# Swapping side chains in an antibody Fv against the toxin RelE

The target is the addiction module toxin RelE from Coriobacteriaceae.

RelE sequence: MHRYEILATRRFEDDLDTALSWRLREVGRSSAARLYSTYLSKLDTLETFPLLGGRVEGSEYRCTAIGGYIAVYSVDEAARVVTLMRLFHMSADWRARLLADEIEDRPN

Starting Fv, numbered sequentially along each chain: VH: QVQLVQSGAEVKKPGSSVKVSCKASGYGFRLKPFHWVRQAPGQGLEWMGEILPFLGEEDYNQRFKGRVTITADESTSTAYMELSSLRSEDTAVYYCARNRGKLRGRLAIWGQGTLVTVSS VL: DIVMTQTPLSLSVTPGQPASISCRSSQSLVDDNGKDKLHWYLQKPGQSPQLLIYEADNLLSGVPDRFSGSGSGTDFTLKISRVEAEDVGVYYCMQRLSKWPTFGQGTKLEIK

Computed backbone of the complex, before any changes:
């Protein structure tokens, strides 16, 4: 009784699609497949260790690396749910973008 | 609520082909595999194959070697399963299914099933 | 192929009594992360299959807690602490350790 359900917002799904599509188009199929595999492996880890990611200052969110990207997520410990909120490229000014934006999407 | 809606029942002759559709609602169509599972009358469940639409990556049960083709159309959010060289033993209900959540092996979302009857 | 064997194939239970269904695999279902890739489904009469338990012992959200799963490696058990009329149907175990999932033959649960 220590596994969390992993849900994703519509915005996260769009972010992931953008990242994977860019990799597929600009780098190649094997690069996109590796990113997808890395993403799934991280979700498996978060299912067991949802608090592994560091806190994002100024927010209730946590973050963790997935390849060259940062996944931003929230944890509801009472419901045992992790909700994936955003996926940003590591080189982006993603903290500023996250804190300036309001994100309310339904889990898929 | 995510739903999978399948095409209607079909009656086919031996040696022909059938193509069953599965339309998904919601978002994230490309990012989760579609699975196909069949069930002959009074029998258990048999996995046929899957596709990950994003990569077009397909895996098939070798028992159907060369007779099954699974495809996906992103523009219509629809997956397809085509079974060729039909035999009477292929009479079954054909289900599509998708993962709940992001991890493999959690086929929690199923279509209503499509009866395919193969008779001479 | 990983062969999944269920016992019994049929089970008649008086309402309120417990039920137990066994599933055995031809090889270990433990993945590289120590997780058992064994899942349990219920197909109620006239319905599509529904997932009950994933990775041996994790109850899917919304499934009554009278259902439980146990076991590891090659031997797994689904238990219903007190059978109710709505539990009627065919129970399947399924493995997804390999790229080719395989199902057990099914166990039909009926009310006496």
């Amino acid at each position: 009784m220590h596994r969390y359900e992993i849900l994703a917002t519509r915005r996260f799904e769009d972010d992931l699609d953008t990242a994977l599509s860019w990799r597929l188009r600009e780098v190649g199929r094997s690069s996109a497949a590796r990113l997808y595999s890395t993403y799934l492996s991280k979700l498996d880890t978060l299912e067991t260790f949802p608090l592994l990611g560091g806190r994002v200052e100024g927010s209730e969110y946590r973050c963790t690396a997935i390849g060259g990207y940062i996944a931003v997520y929230s944890v509801d410990e009472a419901a045992r749910v992790v909700t994936l909120m955003r996926l940003f490229h590591m080189s982006a000014d993603w903290r500023a973008r996250l804190l300036a934006d309001e994100i309310e999407d339904r889990p898929n | 609520q995510v739903q999978l809606v399948q095409s209607g029942a079909e009656v086919k002759k031996p040696g022909s082909s059938v193509k069953v559709s599965c339309k998904a609602s919601g978002y994230g169509f490309r990012l989760k595999p579609f699975h196909w599972v069949r069930q002959a009358p009074g029998q258990g469940l048999e996995w046929m194959g899957e596709i990950l639409p994003f990569l077009g990556e397909e895996d098939y049960n070798q028992r159907f070697k060369g007779r099954v083709t699974i495809t996906a159309d992103e523009s219509t959010s629809t997956a397809y399963m085509e079974l060729s060289s039909l035999r009477s033993e292929d009479t079954a209900v054909y289900y599509c299914a998708r993962n709940r959540g992001k991890l493999r092996g959690r086929l929690a979302i199923w279509g209503q099933g499509t009866l395919v009857t193969v008779s001479s | 192929d990983i062969v999944m064997t269920q016992t019994p194939l049929s089970l008649s239970v008086t309402p309120g009594q417990p039920a137990s269904i066994s599933c055995r695999s031809s090889q270990s279902l433990v993945d590289d992360n120590g997780k058992d890739k064994l899942h349990w489904y219920l197909q109620k009469p006239g319905q599509s299959p529904q997932l009950l338990i994933y990775e041996a012992d994790n109850l899917l959200s919304g499934v009554p807690d009278r259902f439980s799963g146990s076991g590891s490696g090659t031997d797994f058990t689904l238990k219903i602490s007190r059978v109710e009329a709505e539990d009627v149907g065919v129970y399947y175990c399924m493995q997804r350790l390999s790229k080719w999932p395989t199902f057990g033959q099914g166990t039909k649960l009926e009310i006496k």

None of these binders was made or tested, so every structure and outcome is a prediction.

## VH P33A + VL K35D

VH Pro33 only grazes RelE Tyr36. VL Lys35 forms salt bridges with RelE Asp44 and Glu47 but sits beside the positive Arg3. Does trimming the proline and reversing that charge help?

The modelled interface is about as good as before, and the starting design remains the current lead. VH Ala33 makes no steady contact, while VL Asp35 leaves the acids and pairs with RelE Arg3, apparently trading one attraction for another.

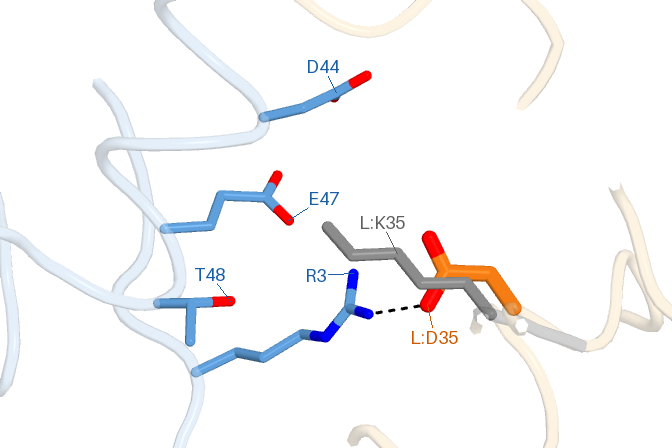
VL K35D near RelE Arg3, Asp44 and Glu47, with the old side chain gray, the new one orange and target residues blue. These views use one predicted model apiece and draw its polar contacts as dashes; the text follows the consensus of the predictions, so the two can differ.

## VH K102P + VL K35R

VH Lys102 pairs with RelE Glu13 and lies against Tyr39 and Leu43. What if it becomes proline, while VL Lys35, the partner of RelE Asp44 and Glu47, becomes arginine?

Predicted binding is stronger, and this candidate becomes the current lead. VH Pro102 gives up the salt bridge and nestles against RelE Ile6, Tyr39 and Leu43. VL Arg35 keeps the lysine's contacts and adds a hydrogen bond to RelE Thr48. A compact, nonpolar ring plausibly suits that hydrophobic patch better than a charged chain, though neither swap is tried alone.

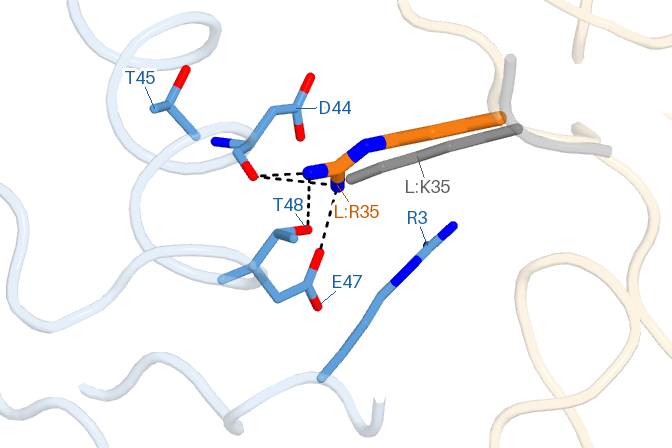
VL K35R beside RelE Arg3, Asp44, Glu47 and Thr48.

## VL N58H + S61Y

VL Asn58 rests on RelE Arg3, and VL Ser61 just reaches RelE Glu5. Can aromatic rings do more here?

The score hardly moves, so neither swap is kept. VL His58 gains a hydrogen bond to RelE Arg3, but VL Glu55 loses its packing there, which may offset it. VL Tyr61 stays as peripheral as the serine.

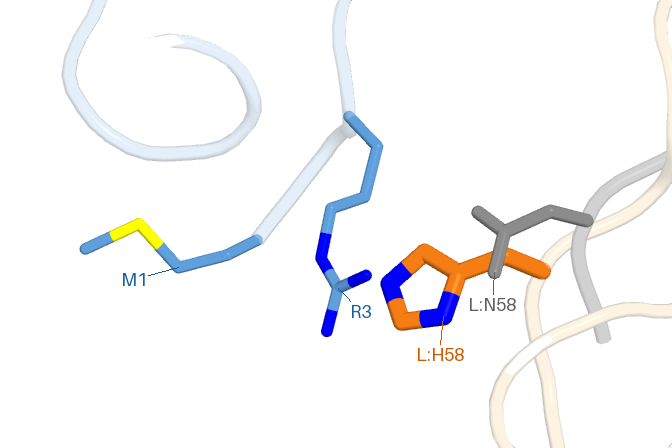
VL N58H with RelE Met1 and Arg3.

## VH G56D + L103H

VH Gly56 has no steady partner, while VH Leu103 leans on RelE Leu43. What do polar side chains do in their place?

Predicted binding is much the same, and the current lead stands. VH Asp56 only brushes RelE Arg29. VH His103 shifts to RelE Ile6 and Glu47, hydrogen bonding with the latter, so it seems to exchange contacts of similar worth.

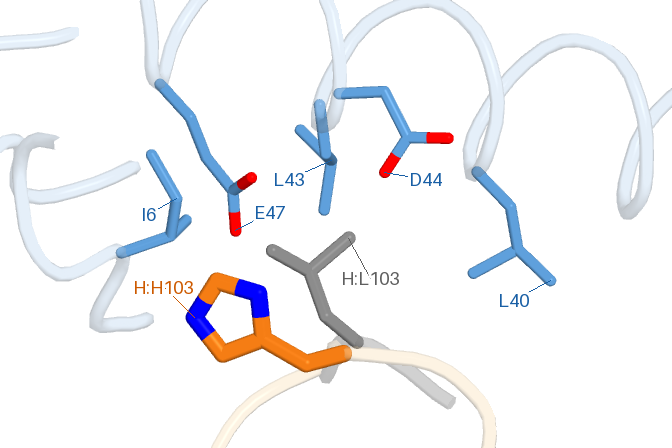
VH L103H among RelE Ile6, Leu43 and Glu47.

## VH Y27F + G56L

VH Tyr27 lies against RelE Arg10 and Glu13. Does it pay to remove its hydroxyl and put leucine at the unengaged VH Gly56?

The modelled interaction holds level, and the swaps are dropped. VH Phe27 keeps both neighbors and adds RelE Thr9, suggesting that the ring does most of the work. VH Leu56 finds no lasting contact.

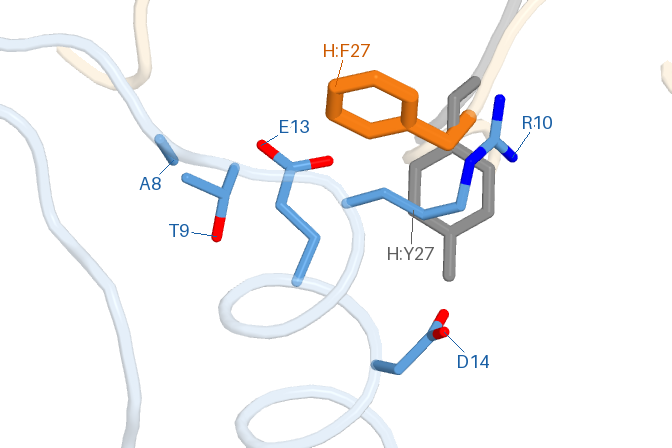
VH Y27F against RelE Thr9, Arg10 and Glu13.

## VL R35K + E55D

VL Arg35 engages RelE Asp44, Glu47 and Thr48, and VL Glu55 forms a salt bridge with RelE Arg3. What happens when both are shortened but keep their charges?

The candidate ties by the score and is set aside. VL Lys35 holds the acids but loses RelE Thr48, and VL Asp55 no longer reaches RelE Arg3. New links elsewhere may compensate: VH Lys32 pairs with RelE Glu13, and VL Asn33 hydrogen bonds to RelE Asp44.

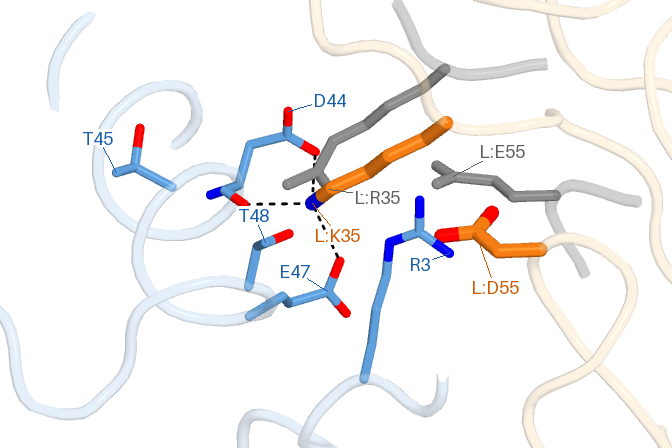
VL R35K + E55D around RelE Arg3, Asp44, Glu47 and Thr48.

## VH F54I + E57Q

VH Phe54 sits on RelE Leu20, Ala32 and Tyr36, while VH Glu57 makes no steady contact. How do a smaller hydrophobe and a neutral amide fare?

The modelled interface improves, and both swaps join the current lead. VH Ile54 settles against RelE Asp17 and Leu20, and neighboring VH Leu55 gains contact with RelE Ala32. VH Gln57 just skims RelE Arg29 and Ala33. Isoleucine may let the loop seat better, and shedding a negative charge may suit this acid-rich face, but the two effects cannot be separated.

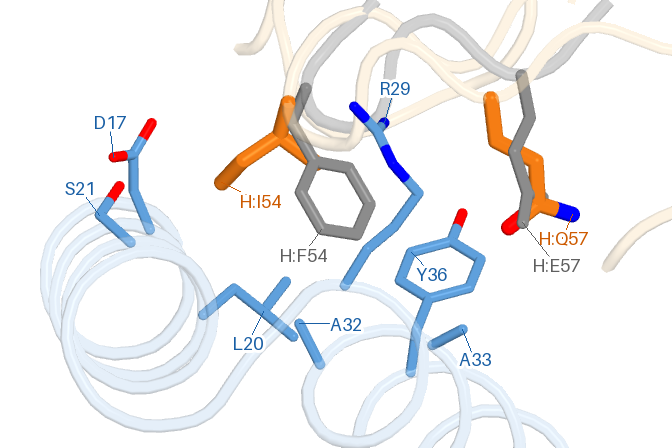
VH F54I + E57Q near RelE Asp17, Leu20, Arg29, Ala32 and Ala33.

## VH G101N + L103N

VH Gly101 has no steady contact, and VH Leu103 now spans RelE Leu43, Asp44 and Glu47. What if both become asparagine?

Expected binding is about equal, leaving the current lead in place. VH Asn101 grazes RelE Glu5 and Ile6, while VH Asn103 hydrogen bonds to RelE Asp44 and Glu47. Polar groups must shed water to form such bonds, which may limit the gain.

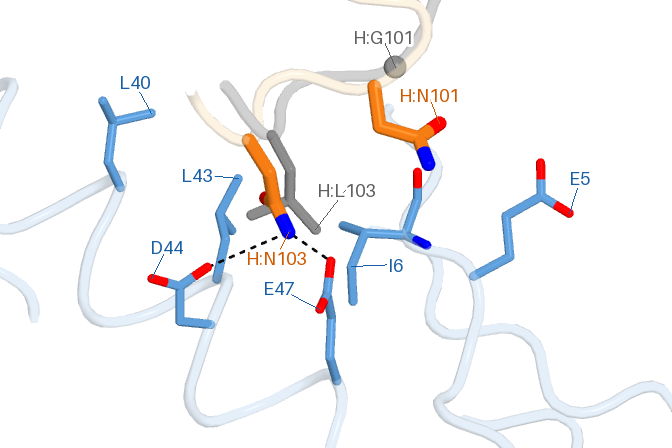
VH G101N + L103N with RelE Glu5, Ile6, Asp44 and Glu47.

## VH G28S + G101N

VH Gly28 scarcely meets RelE Glu13, and VH Gly101 has no regular partner. Is there anything to gain by giving them side chains?

Not by the score, which stays level, so both glycines remain. VH Ser28 hydrogen bonds to RelE Glu13, VH Asn101 brushes RelE Ile6 and Glu47, and RelE Leu40 passes from VH Arg104 to VH Pro102 and Leu103. These contacts do not explain the lack of benefit.

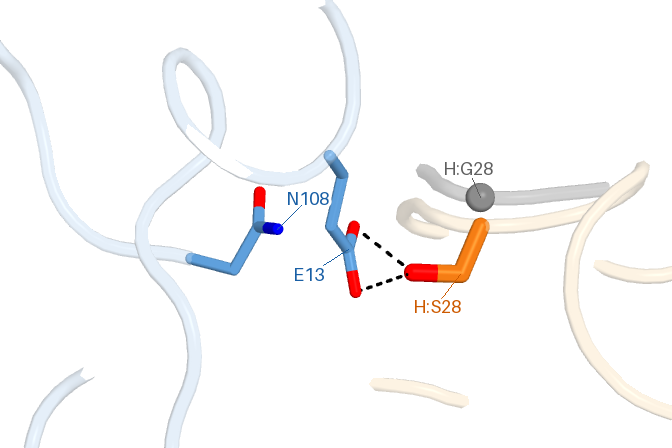
VH G28S beside RelE Glu13 and Asn108.

## VL N33Q + R35K

VL Asn33 has no steady hold on RelE, while VL Arg35 reaches the target's Asp44, Glu47 and Thr48. What comes of a longer amide and a return to lysine?

The modelled interaction is essentially unchanged, and so the current lead stays. VL Gln33 touches RelE Asp44 and hydrogen bonds to Thr45 and the Ser41 backbone. VL Lys35 reproduces the arginine's contacts, RelE Thr48 included, so arginine does not appear essential.

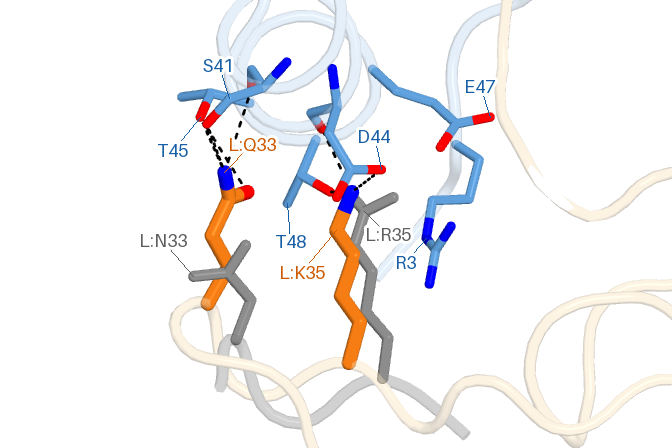
VL N33Q + R35K along RelE Ser41, Asp44, Thr45, Glu47 and Thr48.

## VH G28A + VL N58L

VH Gly28 and VL Asn58 make only glancing contact, with RelE Glu13 and Arg3 respectively. Does extra nonpolar surface matter?

Predicted binding barely changes, and neither swap is carried forward. VH Ala28 remains marginal. VL Leu58 lies against RelE Arg3, while VH Leu103 slips off RelE Asp44, perhaps an even trade.

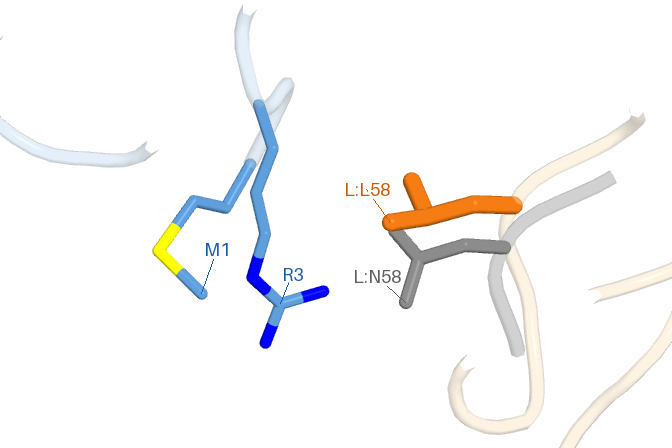
VL N58L next to RelE Met1 and Arg3.

## VH F34I + L103N

VH Phe34 has no steady target contact, whereas VH Leu103 covers RelE Leu43, Asp44 and Glu47. How does the design respond to isoleucine and asparagine there?

It scores about the same, and the current lead holds. VH Ile34 stays out of the interface, and this time VH Asn103 only grazes RelE Ile6 and Glu47. A new salt bridge from VH Arg100 to RelE Glu5 may make up for the lost packing.

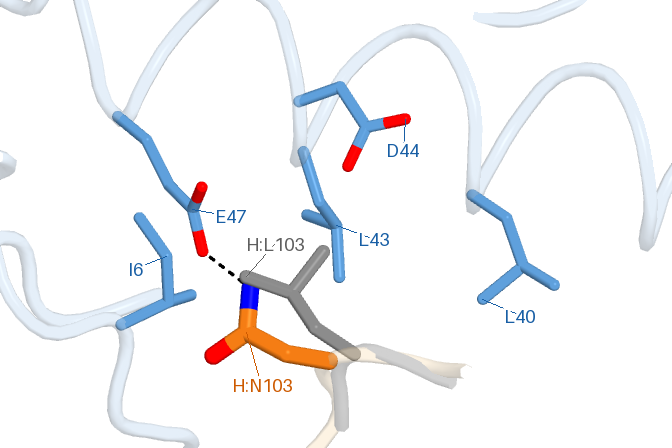
VH L103N near RelE Ile6, Leu43, Asp44 and Glu47.

## VL R35E + Y54K

VL Arg35 pairs with RelE Asp44 and Glu47, and the framework residue VL Tyr54 lightly touches RelE Arg3 and Glu47. What if the first turns negative and the second positive?

The modelled interface is neither better nor worse, so the swaps are left behind. VL Glu35 pairs with RelE Arg3 and keeps the hydrogen bond to Thr48, while VL Lys54 pairs with RelE Glu5. Because this patch offers both charges, it seems to accept more than one arrangement.

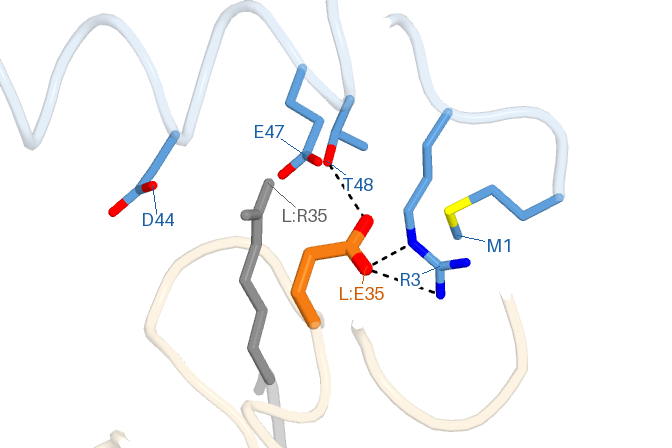
VL R35E among RelE Arg3, Asp44, Glu47 and Thr48.

## VH L55E + VL N58D

VH Leu55 rests on RelE Ala32 and Ala33 and makes a backbone hydrogen bond to Arg29. VL Asn58 skims RelE Arg3. With a target arginine near each, how do two acids fare?

This candidate is expected to be a much weaker binder and is discarded. VL Asp58 does form a salt bridge with RelE Arg3, but VH Glu55 keeps only the backbone bond and loses both alanines. Farther away, VH Tyr27 loses a hydrogen bond to RelE Asp14, and VH Leu103 and Arg104 come off RelE Asp44 and Leu40 respectively.

The likeliest cause is a charge placed on a nonpolar surface, since VL position 58 tolerates histidine and leucine. Still, neither swap is isolated.

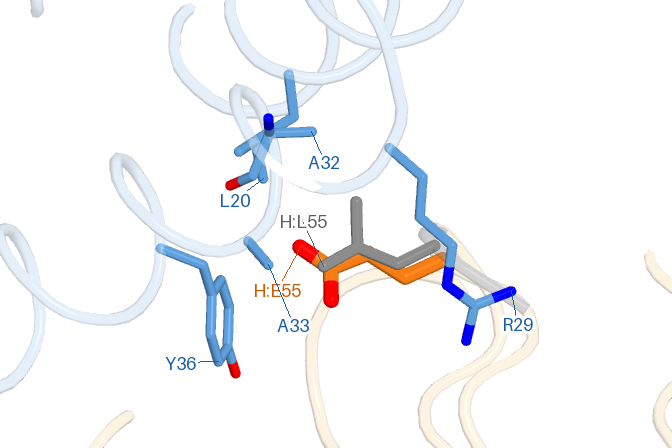
VH L55E by RelE Arg29, Ala32 and Ala33.

## VH Y27W + R30K

VH Tyr27 lies across RelE Arg10, Glu13 and Asp14. VH Arg30 pairs with RelE Asp17 and hydrogen bonds to Ser21. Do a larger ring and a different base change anything?

Predicted binding is similar, and the current lead is retained. VH Trp27 keeps RelE Arg10 and Glu13 but not Asp14, and VH Lys30 keeps only the salt bridge. The ring and the charge may matter more than the hydrogen bonds.

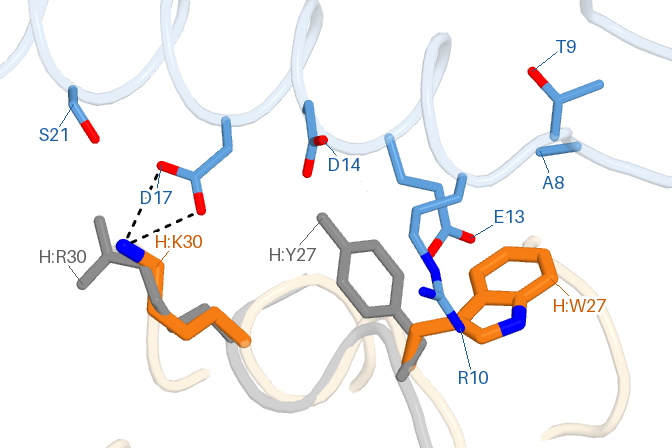
VH Y27W + R30K facing RelE Arg10, Glu13, Asp14, Asp17 and Ser21.

## VH L103Y + R104T

VH Leu103 contacts RelE Leu43, Asp44 and Glu47, and VH Arg104 leans on RelE Leu40. What if the first grows and the second shrinks?

The modelled interaction stays about as strong, and the swaps are not adopted. VH Tyr103 meets RelE Ile6, Leu43 and Glu47, hydrogen bonding to the last, while VH Thr104 touches RelE Tyr36 and Leu40. This stretch of loop appears to accommodate quite different shapes.

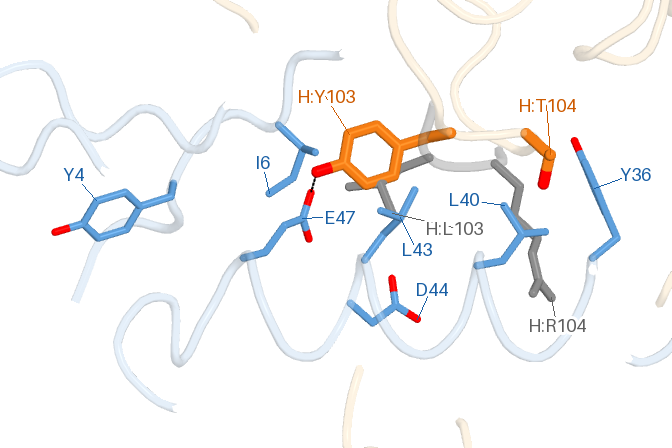
VH L103Y + R104T over RelE Ile6, Tyr36, Leu40, Leu43 and Glu47.

## VH F54I + E57Q + K102P + VL K35R

The best design overall carries these four swaps and is far superior to the start by the score, with a confidently predicted interface.

Final Fv: VH: QVQLVQSGAEVKKPGSSVKVSCKASGYGFRLKPFHWVRQAPGQGLEWMGEILPILGQEDYNQRFKGRVTITADESTSTAYMELSSLRSEDTAVYYCARNRGPLRGRLAIWGQGTLVTVSS VL: DIVMTQTPLSLSVTPGQPASISCRSSQSLVDDNGRDKLHWYLQKPGQSPQLLIYEADNLLSGVPDRFSGSGSGTDFTLKISRVEAEDVGVYYCMQRLSKWPTFGQGTKLEIK

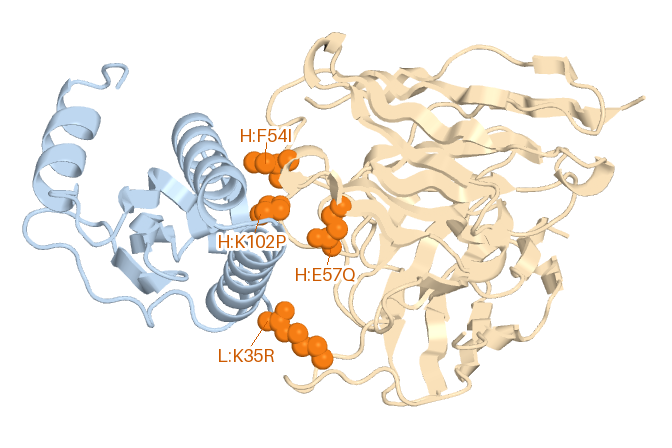
The final complex, with RelE pale blue, the Fv pale orange and the side chains that differ from the start as orange spheres.

## What RelE wants from a binder

The predictions favor compact nonpolar side chains on RelE's hydrophobic patches. VH Leu52, Ile54 and Leu55 cover the target's Tyr36, Leu20, Ala32 and Ala33, and VH Pro102 covers its Ile6 and Leu43. Each gain comes from a pair of swaps, so credit to any one residue remains an inference.

Around that core, the models favor an aromatic ring at VH 27 against RelE Arg10 and Glu13, and a positive side chain at VH 30 for RelE Asp17. VH Leu31, on RelE Glu13, Leu16 and Asp17, and VH Arg106, paired with RelE Glu47, also carry the interface but are never varied.

VL Arg35 and Glu55 meet the mixed charges of RelE Arg3, Asp44 and Glu47, although either charge at VL 35 finds a partner. VH 103 is similarly permissive, and extra hydrogen bonds at the rim bring no clear predicted gain.

The change to avoid is VH L55E + VL N58D. Its probable lesson is that a nearby arginine does not justify giving up hydrophobic packing for a charge.